# Mutating a minibinder against UPF0250 protein COB33_01875

The target is UPF0250 protein COB33_01875 from a Thiotrichaceae bacterium, or possibly one domain of it.

Target sequence: MSGDKTETLLAFPCEFPIKAIGKQRDDLDAIVFSIVLKHVPGLSEGAVRSRPSSKGNYCSITVTFTAISQAQIEAIYHDFKDCEHITMTL

Starting binder sequence: NNAHREIAEKYAVMSKELAEELKSAKETGIISDDFRDLLKLTLKAAKEQGVYGLAEEIEKVLN

Predicted complex (target, then binder):
Amino acid sequence: MSGDKTETLLAFPCEFPIKAIGKQRDDLDAIVFSIVLKHVPGLSEGAVRSRPSSKGNYCSITVTFTAISQAQIEAIYHDFKDCEHITMTL
Amino acid sequence: NNAHREIAEKYAVMSKELAEELKSAKETGIISDDFRDLLKLTLKAAKEQGVYGLAEEIEKVLN
Repeated sequence: MSGDKTETLLAFPCEFPIKAIGKQRDDLDAIVFSIVLKHVPGLSEGAVRSRPSSKGNYCSITVTFTAISQAQIEAIYHDFKDCEHITMTL
Repeated sequence: NNAHREIAEKYAVMSKELAEELKSAKETGIISDDFRDLLKLTLKAAKEQGVYGLAEEIEKVLN
């Protein structure tokens, strides 16, 4: 009997967009990409999109990747939370 | 897809500094131009991810 009642309804593999927001710096996209790449071998740099804030002091980085498990997604979120350059994760 | 939104809602997190600044903005009604810039960016991201509780909270702080 499965005791895990919090299991997600995601059907894997699936396309999963994850976003990180931080203060603008030249390498914010590379930092975010590196975190996701650690958990998603073969991730293309083309999977990364950036959006600067209106005044340019902040940036939102979106990485869309093929997720293969709940644990993979959770590991990425954990690493984003621990990153000092990320002020908001979505 | 509702499953994406459920995951995003569960794991949406802001830094301690952002959470404190948002709380202060709610209490005082004072929002610096810099913080307003961040909140507008965050609002767009929250709507795109379907994190609507956060989006509503931010909208209440923004005019």

All structures here are modeled, so every effect on binding is a prediction rather than a measurement.

## V13S, S15D and K44E

What happens when the binder takes V13S and S15D in a loop and K44E in helix 3?

Predicted affinity rises, and this becomes the working design. Binder Lys44 only grazes target Arg51, whereas Glu44 forms a salt bridge with it. The loop residues keep their backbone hydrogen bonds to target Thr89 and Thr87, though Asp15 loses serine's additional bond to Thr87. Replacing a like charge with an opposite one plausibly helps, but the mutations arrive together and none can take the credit.

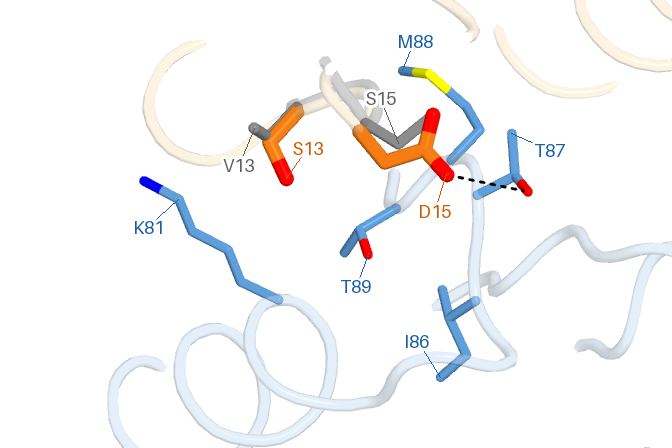
V13S and S15D near target Thr87, Met88 and Thr89, with old side chains gray, new ones orange and target residues blue. In every panel, a dashed line is a polar contact in that particular model; only those that persist from model to model count as bonds in the text.

## E48Y

How does the binder fare with E48Y in helix 3?

Predicted affinity is about the same, so the mutation is not kept. Binder Glu48 forms salt bridges with target Lys19 and Arg51. Tyrosine gives these up but still lies against Lys19, suggesting that this charge is dispensable while the packing remains.

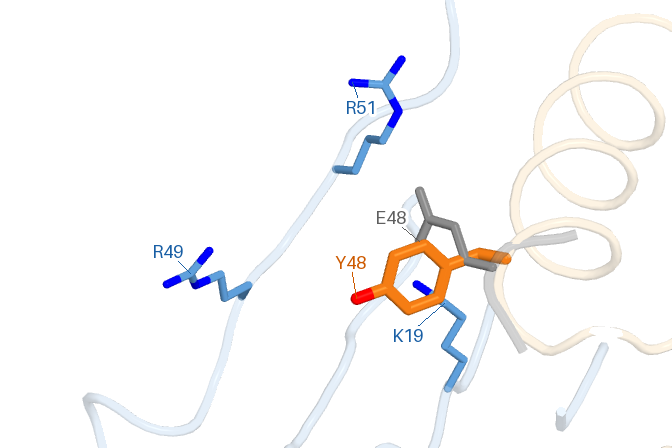
E48Y beside target Lys19, Arg49 and Arg51.

## I7F, A12V and D37E

What comes of enlarging side chains with I7F in helix 1, A12V in the following loop and D37E in helix 3?

The design is predicted to bind more weakly and is set aside. Binder Phe7 adds packing against target Gln70 and Ile73, while Val12 stays at the margin. Binder Asp37 hydrogen bonds to target Ser53 and the backbone of Ser54 and Lys55. The longer Glu37 shifts its backbone partners to Lys55, Gly56 and Asn57, and binder Asp34 loses its bond to Asn57. This rearrangement may be the cost, though D37E is not tested alone.

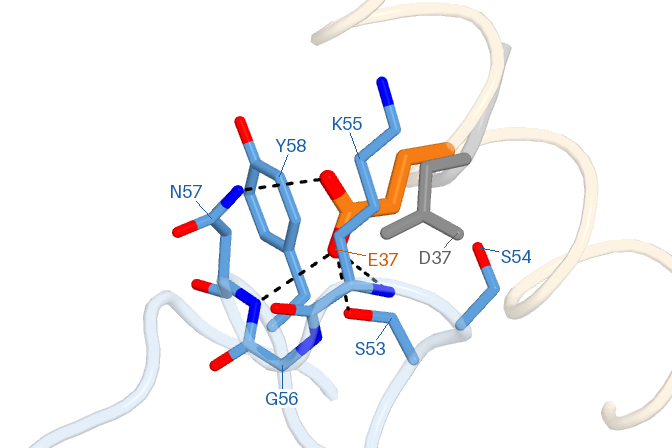
D37E with the target stretch from Ser53 to Tyr58.

## I7L, D34P and Q49I

How does I7L in helix 1 combine with D34P and Q49I in helix 3?

Predicted affinity falls sharply, and the working design stands. Binder Pro34 cannot make aspartate's hydrogen bonds to target Asn57 and Tyr58. Binder Ile49 still meets target Lys19 but lacks the amide that bonded to the backbone of Pro17 and Leu90. Leu7 trades target Leu10 for Gln70 and Ile73. The lost polar contacts are a likely cause, although their separate costs are unknown.

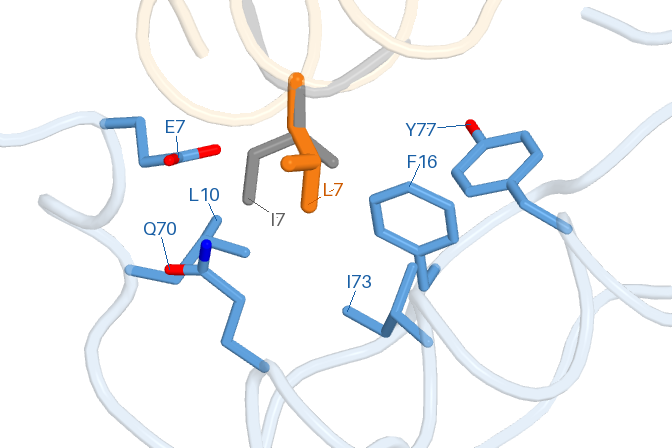
I7L among target Leu10, Phe16, Gln70 and Ile73.

## L18M

Does L18M, a hydrophobic exchange in helix 2, make a difference?

The binder is predicted to bind more tightly, and Met18 joins the working design. Leucine and methionine both rest against target Thr87 and Met88. Elsewhere, binder Leu41 picks up target Ile21, and binder Gln49 stops packing against target Pro17. Methionine is unbranched and more flexible, but the contacts offer no clear explanation for the gain.

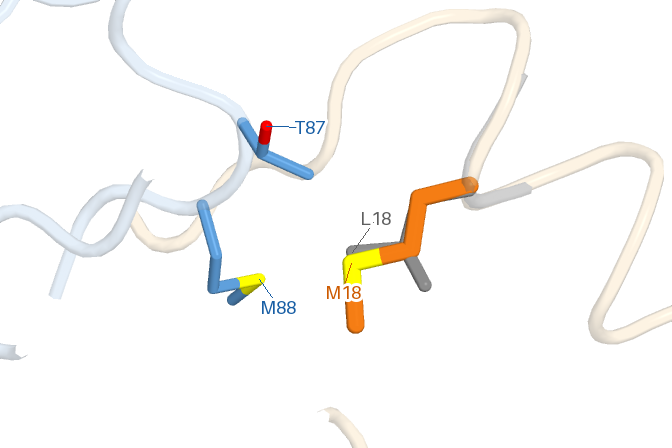
L18M next to target Thr87 and Met88.

## A3G

What does A3G do near the start of helix 1?

Predicted affinity hardly moves, and alanine stays. The methyl group of binder Ala3 touches target Leu10, and glycine leaves only a glancing contact. That small hydrophobic patch appears to contribute little.

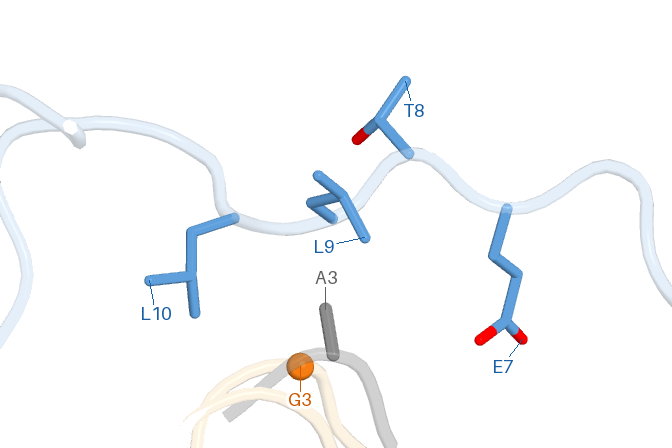
A3G near target Thr8, Leu9 and Leu10.

## A3G, A8V and M18G

Suppose A3G comes with A8V in the same helix and M18G in helix 2: what then?

The predicted effect is neutral, and none is retained. Binder Gly3 again has little hold on target Leu10, and Gly18 gives up the packing against target Thr87 and Met88. Meanwhile, binder Val8 reaches target Leu90, and binder His4 gains a hydrogen bond to the backbone of target Pro17. Gains may offset losses; in this combination, at least, Met18 is not essential.

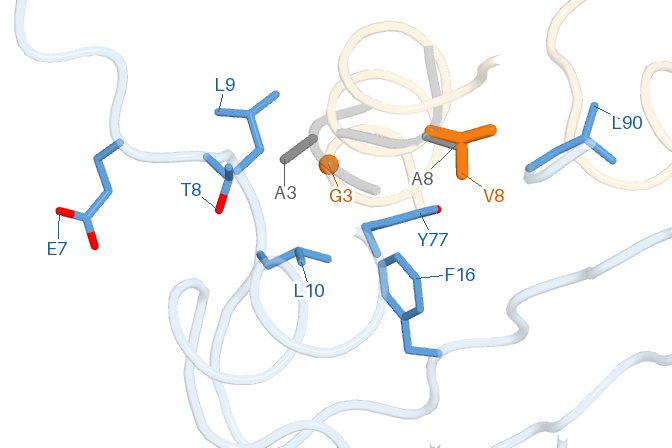
A3G and A8V with target Leu10, Phe16, Tyr77 and Leu90.

## D15N

What follows when D15N removes a charge from the binder's loop?

By the model, the design is about as likely to bind, so Asp15 remains. Asparagine keeps both the packing and the backbone hydrogen bond with target Thr87. Neither needs a negative charge, which probably explains the tolerance.

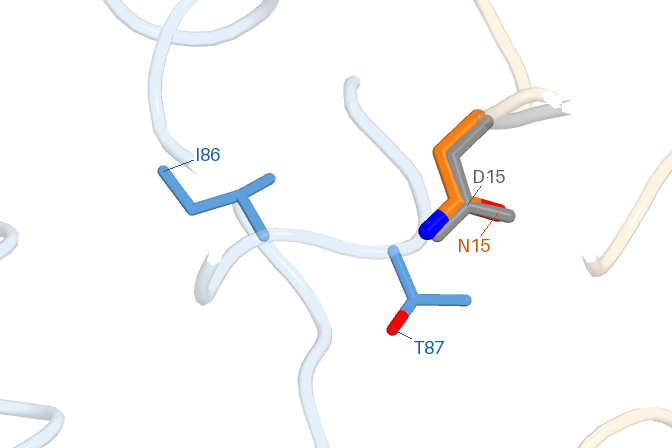
D15N beside target Ile86 and Thr87.

## A3F, A12Y and S13L

How does the interface respond to A3F in helix 1 with A12Y and S13L in the loop?

Predicted affinity is lower, and the mutations are dropped. Binder Phe3 leaves target Leu10 for Phe12, Cys14, Phe16 and Ile73, and binder Ile7 loses Leu10 too. In the loop, Tyr12 packs against target Met88 and Leu90, while Leu13 meets target Lys81 and keeps its backbone bond. The added bulk may disturb how the binder sits, but the contacts do not single out a cause.

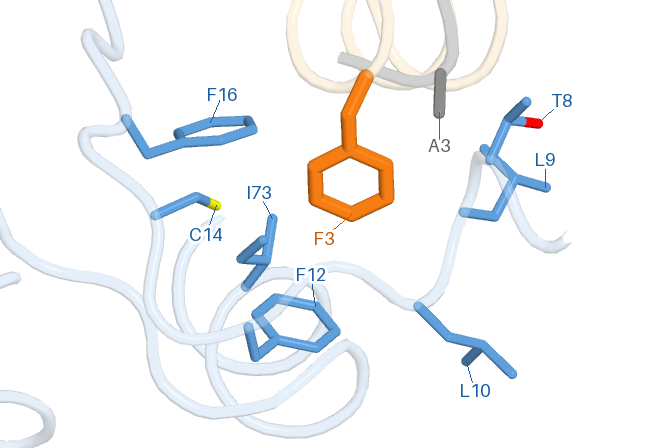
A3F among target Leu10, Phe12, Cys14, Phe16 and Ile73.

## L41I

Does moving a side-chain branch with L41I in helix 3 matter?

Predicted affinity is essentially unchanged, and leucine stays. Binder Leu41 lies across the target's strands, touching Ile21, Arg51, Ser53, Tyr58, Cys59 and Ser60. Isoleucine loses Ile21 and Arg51 but keeps the rest, so leucine's exact shape seems unnecessary.

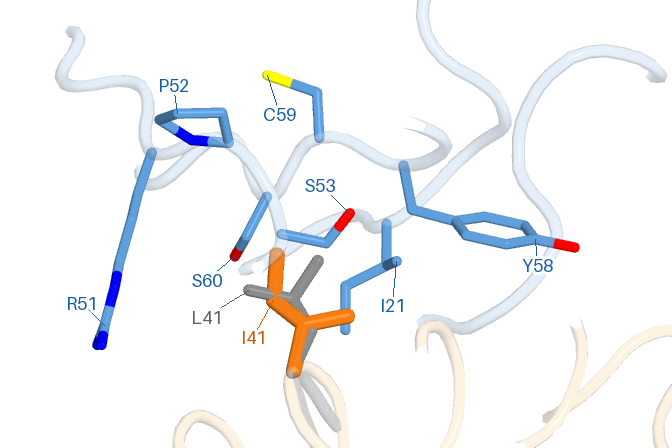
L41I facing target Ile21, Arg51, Ser53 and Tyr58.

## S13Q

What about a longer polar side chain in the loop, through S13Q?

The design is predicted to bind about as tightly, and Ser13 is retained. Both residues hydrogen bond to target Thr89 backbone to backbone, an interaction that glutamine's extra length appears to leave alone. Binder Ile7 loses target Leu10 without evident cost.

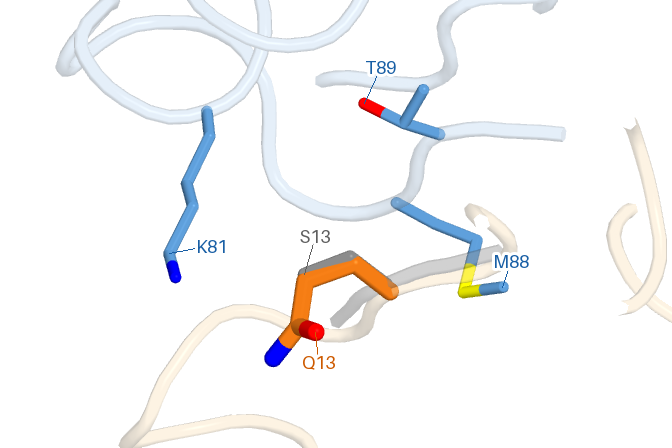
S13Q near target Lys81, Met88 and Thr89.

## S13P, D34S and Q49E

Where does S13P in the loop lead when joined by D34S and Q49E in helix 3?

The predicted effect is negative, so the working design is unchanged. Binder Pro13 preserves the backbone bond to target Thr89, but Ser34 loses the hydrogen bonds to target Asn57 and Tyr58. Binder Glu49 gains a salt bridge with target Lys19 while losing the bonds to the backbone of Pro17 and Leu90; unlike an amide, a carboxylate cannot donate hydrogen bonds. The same bonds disappear with D34P and Q49I, which strengthens the inference that they matter.

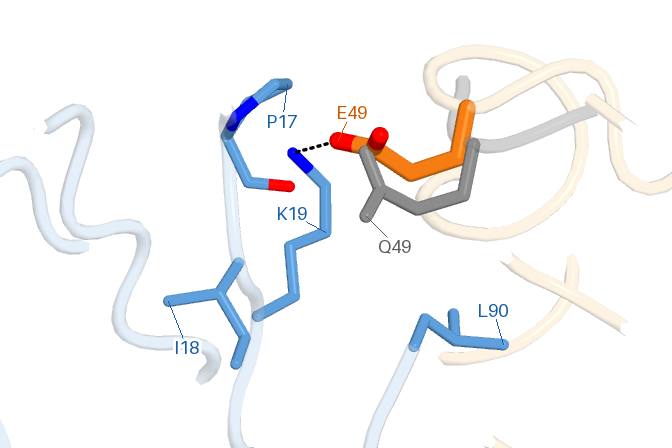
Q49E beside target Pro17, Lys19 and Leu90.

## L41F

How does an aromatic ring, introduced by L41F, suit the target's strands?

Predicted affinity holds steady, and the mutation is not adopted. Binder Phe41 covers much the same surface as leucine, exchanging target Arg51 for Pro52, while binder Thr42 loses target Ile21. The site seems to have room for a ring without rewarding it.

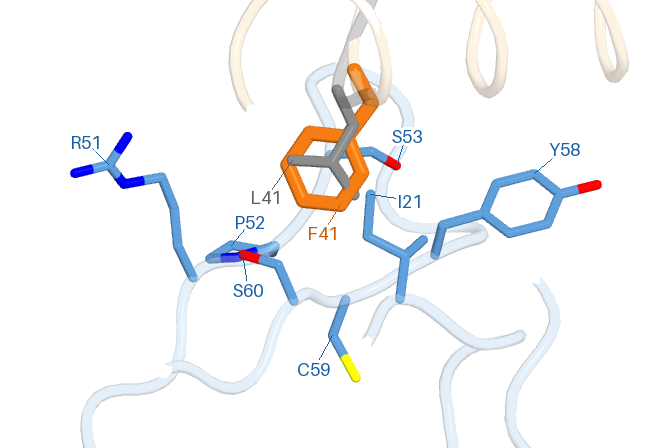
L41F with target Ile21, Pro52, Ser53 and Tyr58.

## H4I, M14Y and D37N

What results from H4I in helix 1, M14Y in the loop and D37N in helix 3?

By the model, this design is far less likely to bind, and it is discarded. Binder Ile4 still lies against target Phe16 and Pro17, and Tyr14 against target Met88. Binder Asn37 hydrogen bonds to target Ser53, Ser54 and Asn57, but no longer to the backbone of Ser54 and Lys55. A carboxylate suits backbone NH groups and a nearby lysine, so its removal may hurt. The other mutations could also contribute despite keeping their partners.

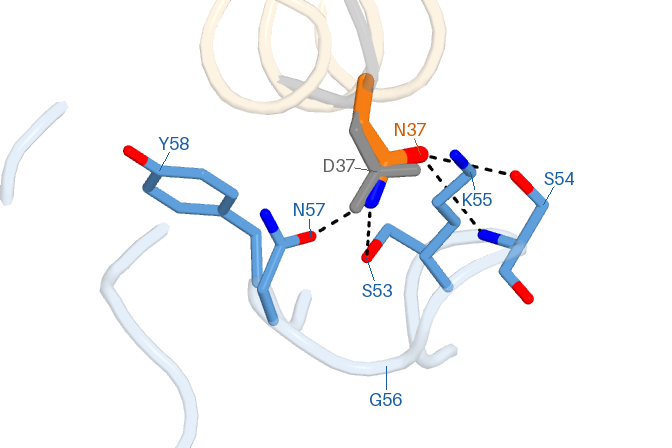
D37N near target Ser53, Ser54, Lys55 and Asn57.

## Y11F

What happens when Y11F removes a hydroxyl from helix 1?

There is little change in predicted affinity, and Tyr11 stays. Phenylalanine loses the hydrogen bond to target Glu74 but still packs against Glu74 and Tyr77 on the target's helix. The ring alone appears sufficient.

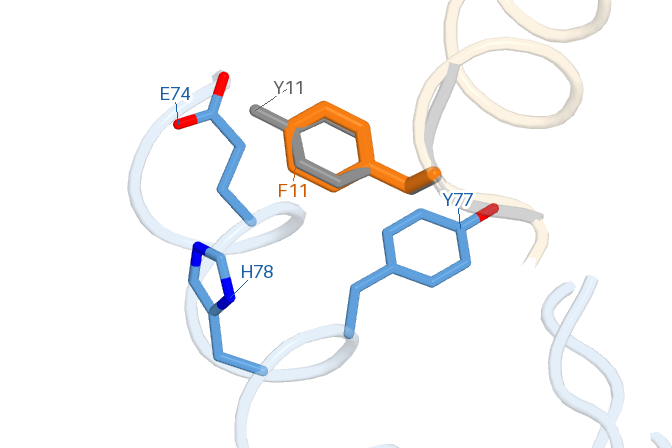
Y11F beside target Glu74, Tyr77 and His78.

## S13R, L41S and T42L

How do S13R in the loop and L41S and T42L in helix 3 act together?

Predicted affinity is much lower, and none carries forward. Binder Arg13 keeps its backbone bond but brings a positive charge close to target Lys81. Binder Ser41 loses nearly all of leucine's packing, while Leu42 touches target Ile21 and Met88 as threonine does. Charge repulsion, a polar group at binder position 41 and extra bulk at 42 are all possible causes.

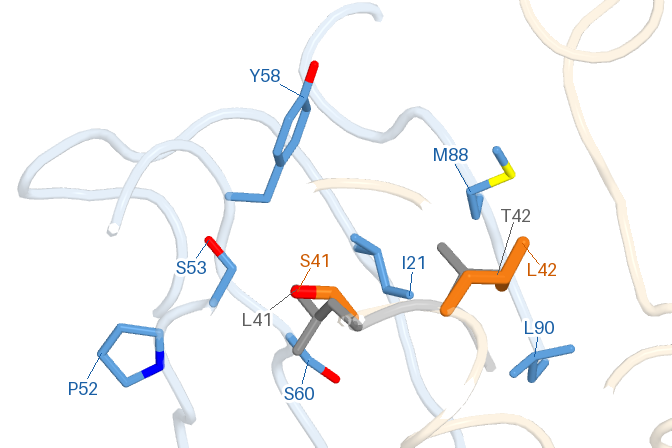
L41S and T42L among target Ile21, Ser53, Tyr58 and Met88.

## L41M, E48Q and Q49S

What is the combined effect of L41M, E48Q and Q49S, all in helix 3?

The predicted effect is roughly nil, leaving the working design in place. Binder Met41 covers most of leucine's patch, and Gln48 replaces the salt bridges with a hydrogen bond to target Lys19. Binder Ser49 loses glutamine's bonds to the target backbone, while binder Val51 gains packing against target Leu90. Gln49 is thus replaceable here, hinting that losing Asp34 may matter more in the designs that change both.

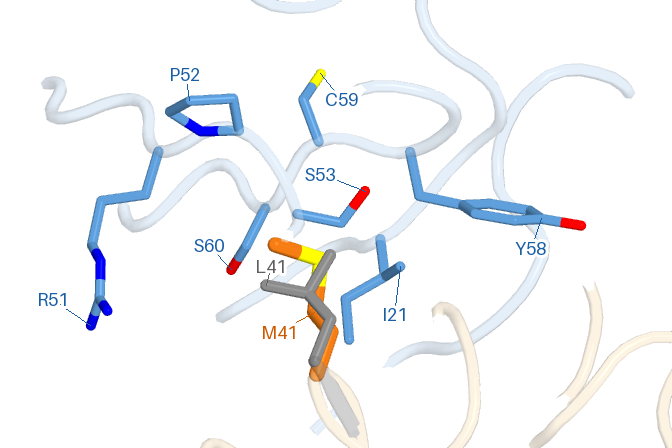
L41M facing target Ile21, Pro52, Tyr58 and Ser60.

## L41A

What does L41A do by shortening the side chain to a methyl group?

Predicted affinity stays about level, and leucine is kept. Binder Ala41 only brushes target Ile21 and Ser53. Neighbors may compensate: binder Asp37 packs against target Tyr58, Leu38 reaches target Thr87, and Glu44 forms a salt bridge with target Arg51. Lost packing alone is therefore unlikely to explain the large fall in the design containing L41S.

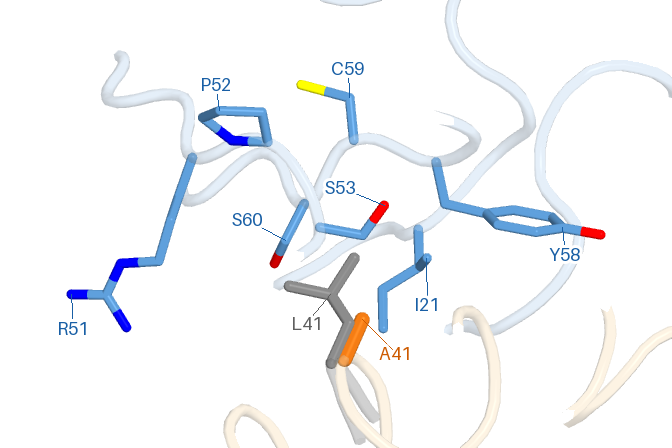
L41A with target Ile21, Arg51, Ser53 and Tyr58.

## The final design and what the target wants

The best design carries V13S, S15D, L18M and K44E. Its predicted affinity is far higher than that of the start, and its interface is modeled with confidence.

Final binder sequence: NNAHREIAEKYASMDKEMAEELKSAKETGIISDDFRDLLKLTLEAAKEQGVYGLAEEIEKVLN

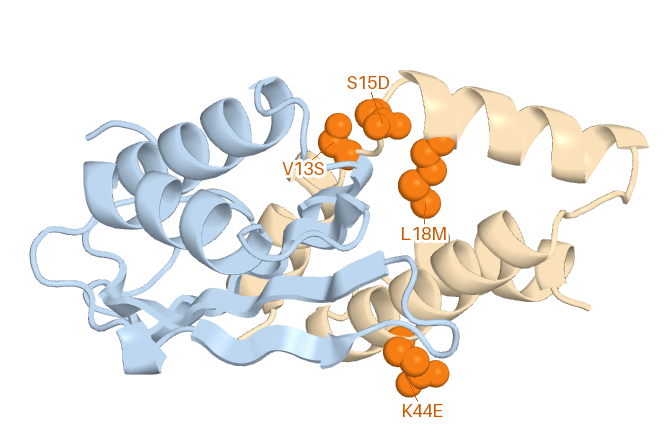
The final complex, with the target pale blue, the binder pale orange and side chains that differ from the start as orange spheres.

The predictions favor aspartates at binder positions 34 and 37, hydrogen bonding to the target from Ser53 to Tyr58. Every design that replaces either has lower predicted affinity, though always alongside other mutations. Further along helix 3, they favor Glu44 near target Arg51, as part of the combination with Ser13 and Asp15. Binder Glu48 and Gln49 engage target Lys19 and its surroundings but allow some substitution.

Binder positions 13 and 15 pair with target Thr89 and Thr87 through the backbone and accept the polar alternatives tested singly. Hydrophobic packing completes the interface: methionine is favored over leucine at binder position 18, either aromatic residue tried at 11 serves against target Tyr77, and binder His4, Ile7 and Met14 cover target Phe16 and Met88. Binder position 41 accepts nonpolar side chains from alanine to phenylalanine.

On the evidence of combined mutations, the predictions argue against disturbing the two aspartates in helix 3, adding bulk at binder positions 3, 12 and 13 together, or pairing a positive charge near target Lys81 with serine at binder position 41 and leucine at 42. Extra contacts alone do not reliably raise predicted affinity.